Fitting a nanobody to a DUF1573 protein from Thermonema

A phenylalanine on one of the target's strands offers an aromatic surface at this site, alongside a threonine, a lysine and nearby loops. The target is a DUF1573 domain-containing protein from Thermonema, and the binder is a nanobody. All structures and binding effects here are computed, and none has been measured.

Target sequence: MYKKAFFLFFTLLAGVMFAQAQSEKVESALKFEKTEHNFGEIPQNVPAVHEFKFENKGKRPIQITDVKTSCGCTTPFYTKEPVAPKKSGVVKVSYNAAQMGAFTKTITVTTSEGATIYLTIRGTVVANKQ

Starting nanobody: QVQLVESGGGLVQAGGSLRLACIASGRTTSILVTAWFRQAPGKEREFVAAINFFFEKIYYGESVKGRFTISRDNAKNTVYLQMNRLKPEDTAVYFCAATGNPNPNVRRPSSYPFWGQGTQVTVSS

This is the structural model for those sequences.
């Protein structure tokens, strides 16, 4: 009785359960034509739209898994389907231009590779001319 | 400044077809959603259809689903409403409306700051 339980106790020490922490940053094979866009001067409360285009320069299909913006003033949209090698997709953004003055906003793109890509929009919101 | 002009209205017999156009001018690059509404005399404005260019989505009112088709011609800044199998109850003034909000409540008139003046559609039996 106790001896059979003791054998089961030793099998728990197989040591195969220790996972190493992932410390390595993953570079994306999604290559954006440009990662920054400057709207220049834009009128207040007139939404400004930009499309960040990319190509899959890798050898496997890659999917964008999430896109986050730094504030609710920026609305994203992106290619949902996996993008095959040598094919292209987009990350579109609309900035509502509600707050006057200079702005810089970051868009964070996460891929099925486990990679993160940062995109930036900037500009200056000016008074809406009649 | 955005201006919207509707065209293509008229008189048609029941079962017939009409194609409405909503032509945008001015600061048209700020338009992200275009919708059609209609209003019969003594009734409230009813949602007909919308096309969201930013999210690439199309919406229809329940009473027109399967009979009406909304589409866009980007080169001409024009949104069309193809109306097939028209019924007398489709008789109304048809308005196009537009917004620069990429994520509006498309079915609510209050979501749209820009409106055309309307075009009459009359369906006789």

Numbering runs sequentially along each chain, without an antibody scheme. Every mutation is in the binder, and each round is compared with the parent sequence, the best design up to that point.

Round 1. The binder's Phe53, in CDR2, grazes the target's Lys92, while Pro102, in CDR3, rests on Thr75 and Ser94. True or false: with F53W and P102R, the binder no longer binds as well as the parent sequence. Prediction: false, it does about as well. The variant has no reliable pose, however, so the roles of the larger side chains are uncertain. The parent sequence stays.

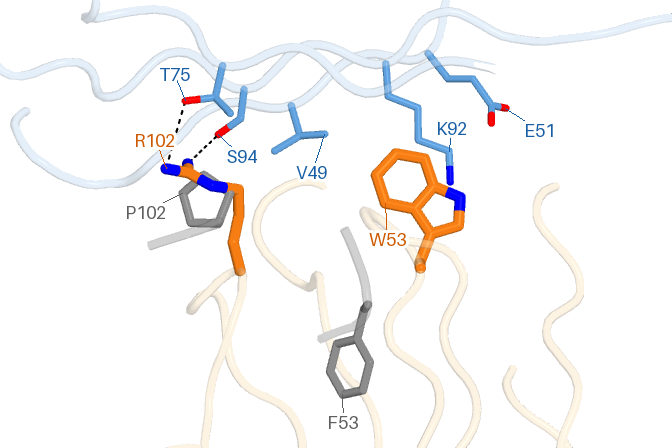
P102R and F53W near the target's Thr75, Lys92 and Ser94, with old side chains gray, new ones orange and target residues blue. Here and below, any dashes link polar atoms that lie close in one sampled model; the text follows the consensus of the predictions, so the two can differ.

Round 2. The binder's Glu56 lies against the target's Phe77 and forms a salt bridge with Lys92; Gly100 brushes Pro47. Should a variant with E56M and G100F bind worse? Prediction: yes, worse, and it is dropped. No dependable pose emerges. Methionine cannot pair with lysine's charge, though the added bulk at 100 could also be responsible.

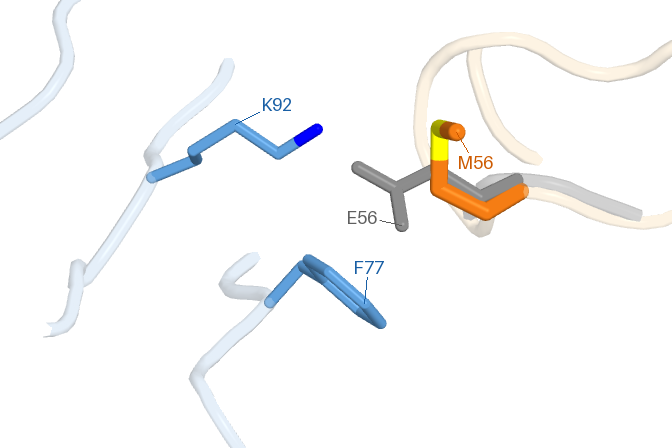
E56M laid onto the earlier design's pose, beside the target's Phe77 and Lys92.

Round 3. Could P102V, replacing the proline that rests on the target's Thr75 and Ser94, cost the binder some grip? Prediction: no, the grip tightens, and P102V is carried forward. Val102 packs only on Thr75, and the binder's Arg27 leaves the target's Val46, so the contacts do not explain the gain. Releasing proline's backbone constraint may help CDR3 settle.

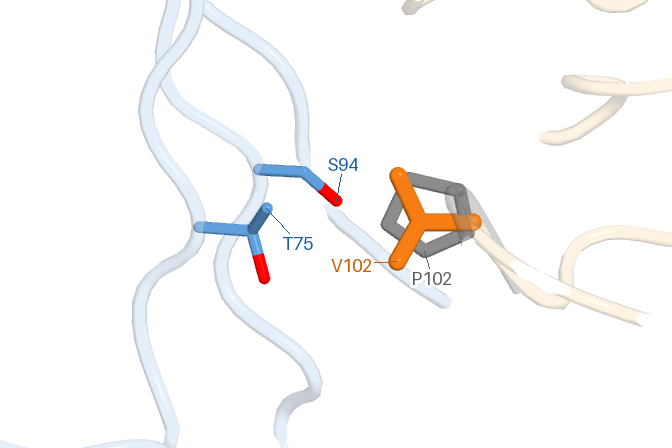
P102V with the target's Thr75 and Ser94.

Round 4. The binder's Phe55 covers the target's Thr75 and Phe77. Does F55S strengthen binding? Prediction: no, binding gets much weaker, and Phe55 stays. The variant cannot be placed with confidence. A small, polar serine presumably cannot replace a phenyl ring fitted against the target's own ring and the threonine's methyl group.

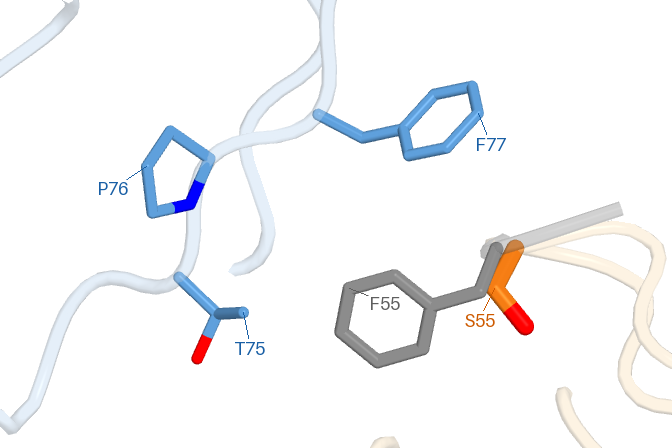
F55S with the target's Thr75, Pro76 and Phe77.

Round 5. In the parent sequence, Phe53 makes a backbone hydrogen bond to the target's Lys92. So does Phe54, which also nestles among the target's Val49, Thr75, Pro76, Phe77, Lys92, Val93 and Ser94. Would F53L with F54M compromise the hold? Prediction: yes, severely, and both are discarded. The pose becomes uncertain. Flexible methionine may fill that hollow poorly, but the two effects cannot be separated.

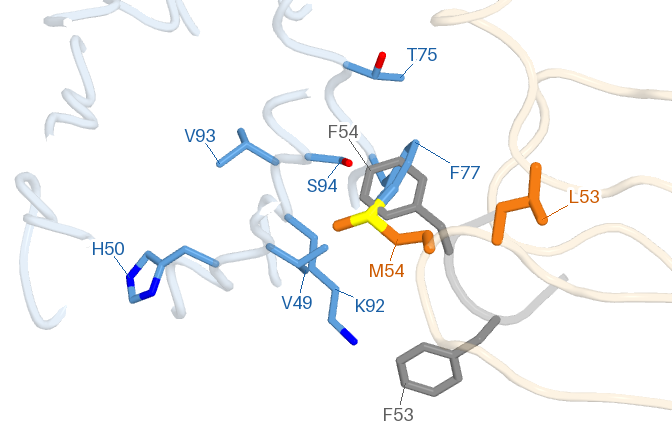
F54M and F53L near the target's Val49, Thr75, Phe77 and Lys92.

Round 6. The binder's Leu32, in CDR1, leans on the target's Pro47 and Val49, and Phe55 on Thr75 and Phe77. Does a variant with L32Y and F55Y bind at least as well as the parent sequence? Prediction: no, it falls far short and is set aside. No convincing pose is found. Each tyrosine adds size and a hydroxyl at a largely nonpolar contact, and either could be the problem.

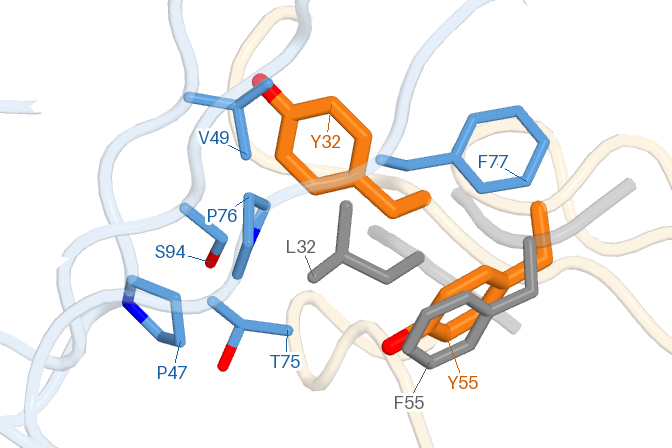
F55Y and L32Y near the target's Pro47, Val49, Thr75 and Phe77.

Round 7. The binder's Phe54 occupies the hollow between the target's Val49, Phe77 and Lys92, and Val102 meets Thr75. True or false: F54W with V102L weakens binding. Prediction: true, by a wide margin, so neither is kept. The model gives no trustworthy placement. Both side chains grow, which suggests crowding at one position or both.

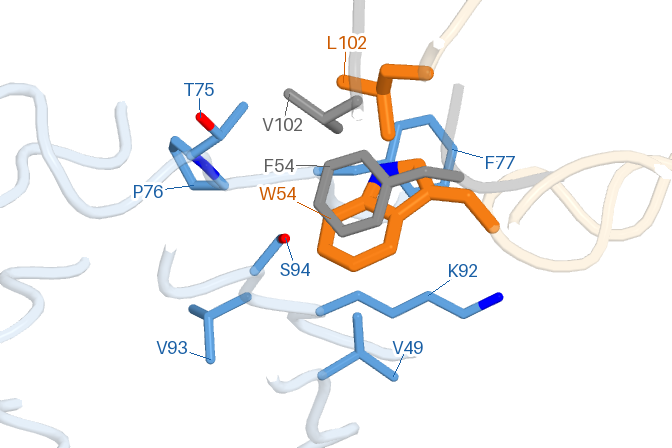
F54W and V102L near the target's Val49, Thr75, Phe77 and Ser94.

Round 8. The binder's Ser30 skims the target's Val46 and Pro47, while Phe54 sits in its hollow. Should S30G with F54I bind worse than the parent sequence? Prediction: yes, far worse, and the pair is rejected. The pose is unresolved. Branched isoleucine probably cannot mimic a flat ring, although glycine might also loosen CDR1.

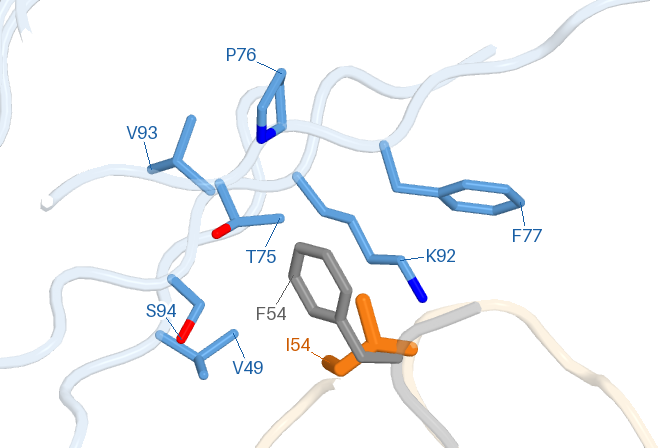
F54I laid onto the earlier design's pose, among target residues including Val49, Phe77 and Lys92.

Round 9. Could S30A, at that same light contact with the target's Val46 and Pro47, cost some grip? Prediction: no, the grip tightens, and S30A joins the parent sequence. Ala30 touches the same residues just as lightly. Shedding a hydroxyl may suit these nonpolar neighbours, but no new contact accounts for the gain.

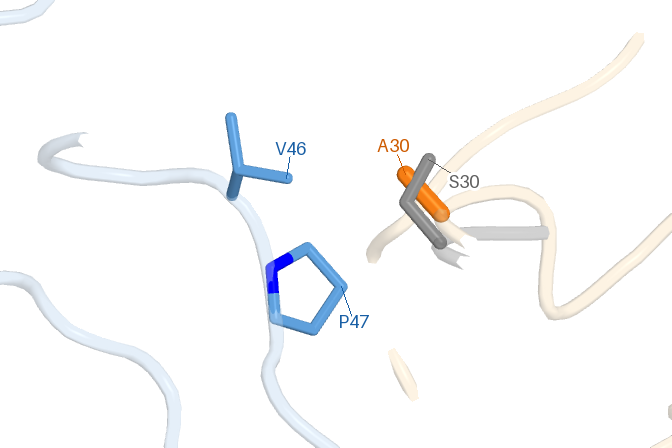
S30A with the target's Val46 and Pro47.

Round 10. The binder's Arg27 now lies along the target's Pro43 and Val46. Does R27Q strengthen binding? Prediction: no, it stays about the same, and the parent sequence is unchanged. Gln27 only grazes the target's Pro43, Val46 and Gln130, suggesting that arginine's charge and closer packing contribute little here.

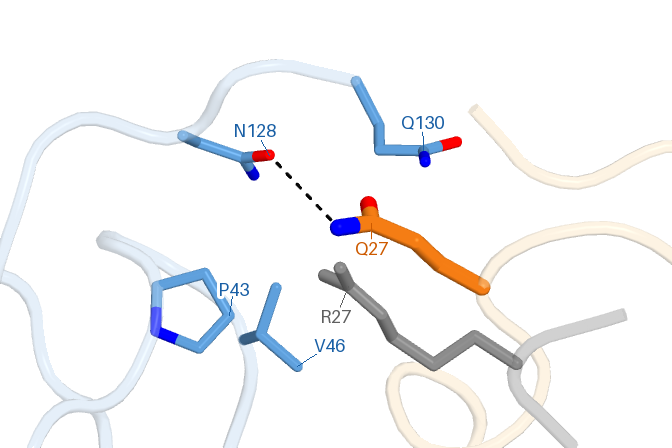
R27Q with the target's Pro43, Val46, Asn128 and Gln130.

Round 11. The binder's Leu32 rests on the target's Pro47, which Gly100 brushes; Phe54 fills its hollow, and Phe55 covers Thr75 and Phe77. Would L32Y, F54I, F55L and G100F together compromise the hold? Prediction: yes, badly, and none is retained. No credible pose remains. Removing both rings is a plausible cause, though the bulk added at 32 and 100 may contribute.

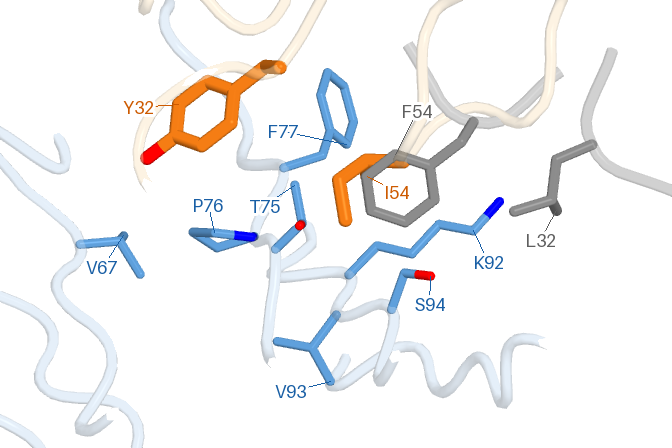
F54I and L32Y, with target residues including Thr75, Phe77 and Lys92.

Round 12. Neither Thr99 nor Pro104, in the binder's CDR3, touches the target consistently. Does a variant with T99G and P104A at least match the parent sequence? Prediction: yes, it binds better, and both are carried forward. The new residues also stay clear of the target, but the binder's Asn103 gains a hydrogen bond to the target's Thr75. A more pliable loop may allow this, though neither mutation can be credited alone.

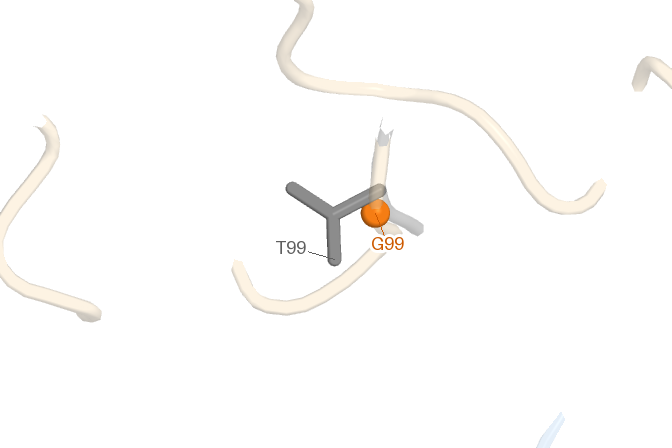
T99G, with no target residue close enough to be drawn.

Round 13. The binder's Arg27 packs against the target's Pro43 and Val46 and hydrogen-bonds to Asn128. Thr29 grazes Pro47, Phe53 grazes Lys92, and Ile58 makes no lasting contact. True or false: R27Q, T29K, F53E and I58T together weaken binding. Prediction: false, binding improves, and this becomes the parent sequence. Gln27 keeps Val46 and Asn128, Lys29 skims Val46 and Pro47, and Thr58 stays clear. Glu53 only brushes Lys92, so although their opposite charges might help, the source of the gain is unclear.

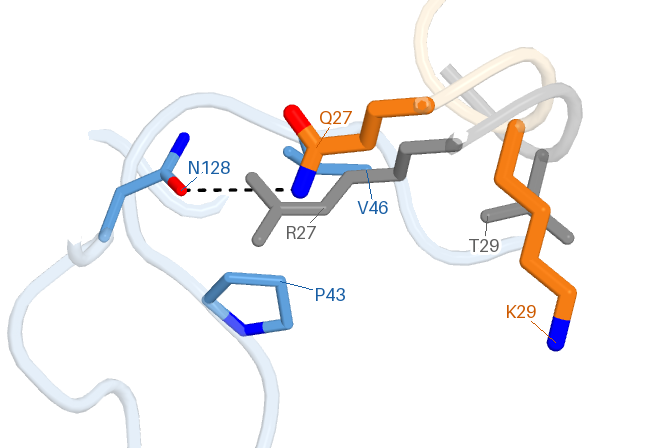
R27Q and T29K with the target's Pro43, Val46 and Asn128.

Round 14. The binder's Gln27 contacts the target's Val46 and Asn128, and Lys29 skims Val46 and Pro47. Phe55 and Val102 share Thr75, with Phe55 also on Phe77. Should Q27R, K29T, F55Y and V102P together bind worse? Prediction: yes, far worse, so none is kept. Arg27 adds Pro43 and Thr29 changes little, but Tyr55 loses Thr75, Pro102 merely grazes Thr75 and Ser94, and the binder's Glu56 leaves Phe77. Looser packing around the target's Thr75 and Phe77 seems the likeliest cause.

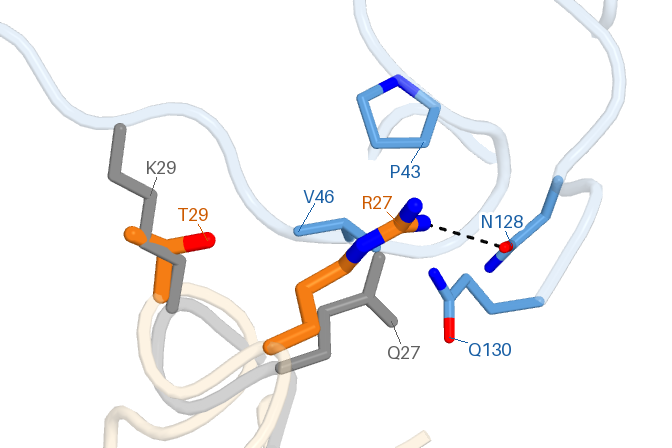
Q27R and K29T with the target's Pro43, Val46, Asn128 and Gln130.

Round 15. The binder's Ala30 brushes the target's Val46 and Pro47, Glu53 brushes Lys92, Phe55 covers Thr75 and Phe77, and Ala104 has no steady partner. Could A30S, E53W, F55Y and A104P cost some grip? Prediction: yes, a great deal, and the set is discarded. Ser30 and Pro104 make much the same contacts as their predecessors, while Trp53 packs on Val49 and Lys92 and bonds to Lys92 through its backbone. Yet Tyr55 again loses Thr75, Gln27 loses Val46 and Asn128, and Leu32 loses Pro47, losses that apparently outweigh the gains.

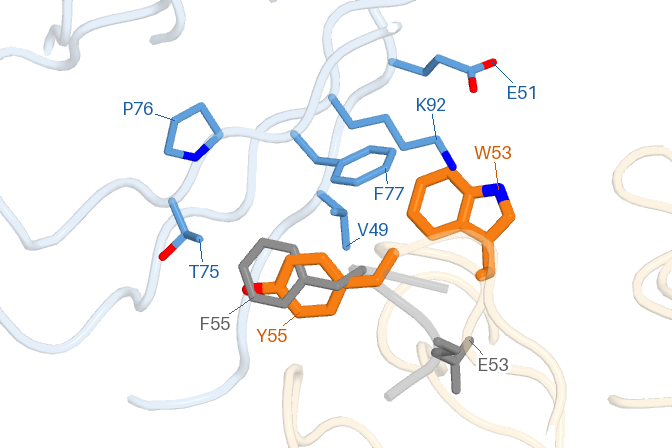
F55Y and E53W near the target's Val49, Thr75, Phe77 and Lys92.

Round 16. The binder's Leu32 spans the target's Pro47 and Val49. Does L32F strengthen binding? Prediction: no, it gets much weaker, and leucine stays. Phe32 keeps only Val49, and the binder's Gln27 loses Val46 and Asn128. Although Glu53 gains a backbone hydrogen bond to the target's Lys92 and Val102 reaches Ser94, the larger ring seems to lever CDR1 away from the target's loops.

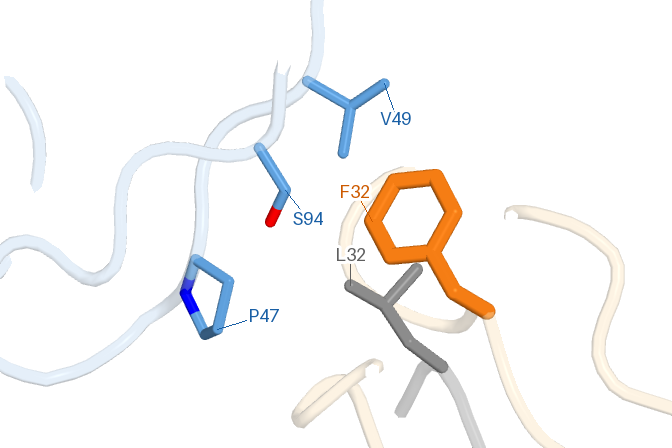
L32F with the target's Pro47, Val49 and Ser94.

Round 17. With the binder's Leu32 on the target's Pro47 and Val49, and Phe55 on Thr75 and Phe77, would L32I and F55L compromise the hold? Prediction: yes, greatly, and neither is adopted. Ile32 retains only Pro47, while Leu55 loses Thr75 and scarcely reaches Phe77. Both are still hydrophobic, so shape probably matters at one or both positions.

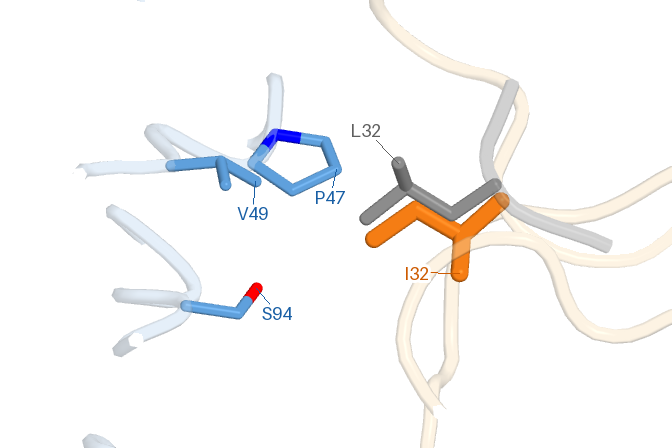
L32I with the target's Pro47, Val49 and Ser94.

The best design is the one from round 13, carrying R27Q, T29K, S30A, F53E, I58T, T99G, P102V and P104A. Its interface is modelled with confidence, and it is predicted to bind far better than the starting nanobody.

Final sequence: QVQLVESGGGLVQAGGSLRLACIASGQTKAILVTAWFRQAPGKEREFVAAINEFFEKTYYGESVKGRFTISRDNAKNTVYLQMNRLKPEDTAVYFCAAGGNVNANVRRPSSYPFWGQGTQVTVSS

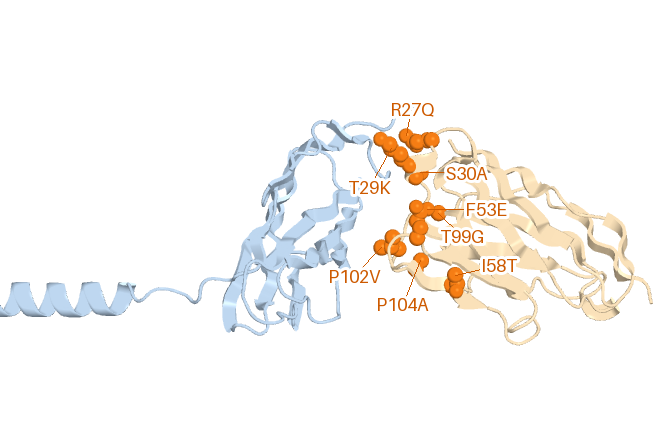
The final complex, with the target pale blue, the binder pale orange and side chains that differ from the start shown as orange spheres.

Against this target's strands, the predictions favor two phenylalanines in CDR2: Phe54 in the hollow between the target's Val49, Phe77 and Lys92, and Phe55 across Thr75 and Phe77. Beside them, the binder's acidic Glu56 pairs with the target's Lys92. Every variant altering these positions fares worse, though only F55S is tested alone.

In CDR1, the predictions favor leucine at 32 to span the target's Pro47 and Val49, a small alanine at 30, and glutamine or arginine at 27 to reach Val46 and Asn128. In CDR3, they favor compact Val102 and hydrogen-bonding Asn103 at the target's Thr75, supported by Gly99 and Ala104 as a pair. They argue against an aromatic ring at 32, a small polar residue at 55, and, more tentatively, tyrosine at 55 or bulk at 100.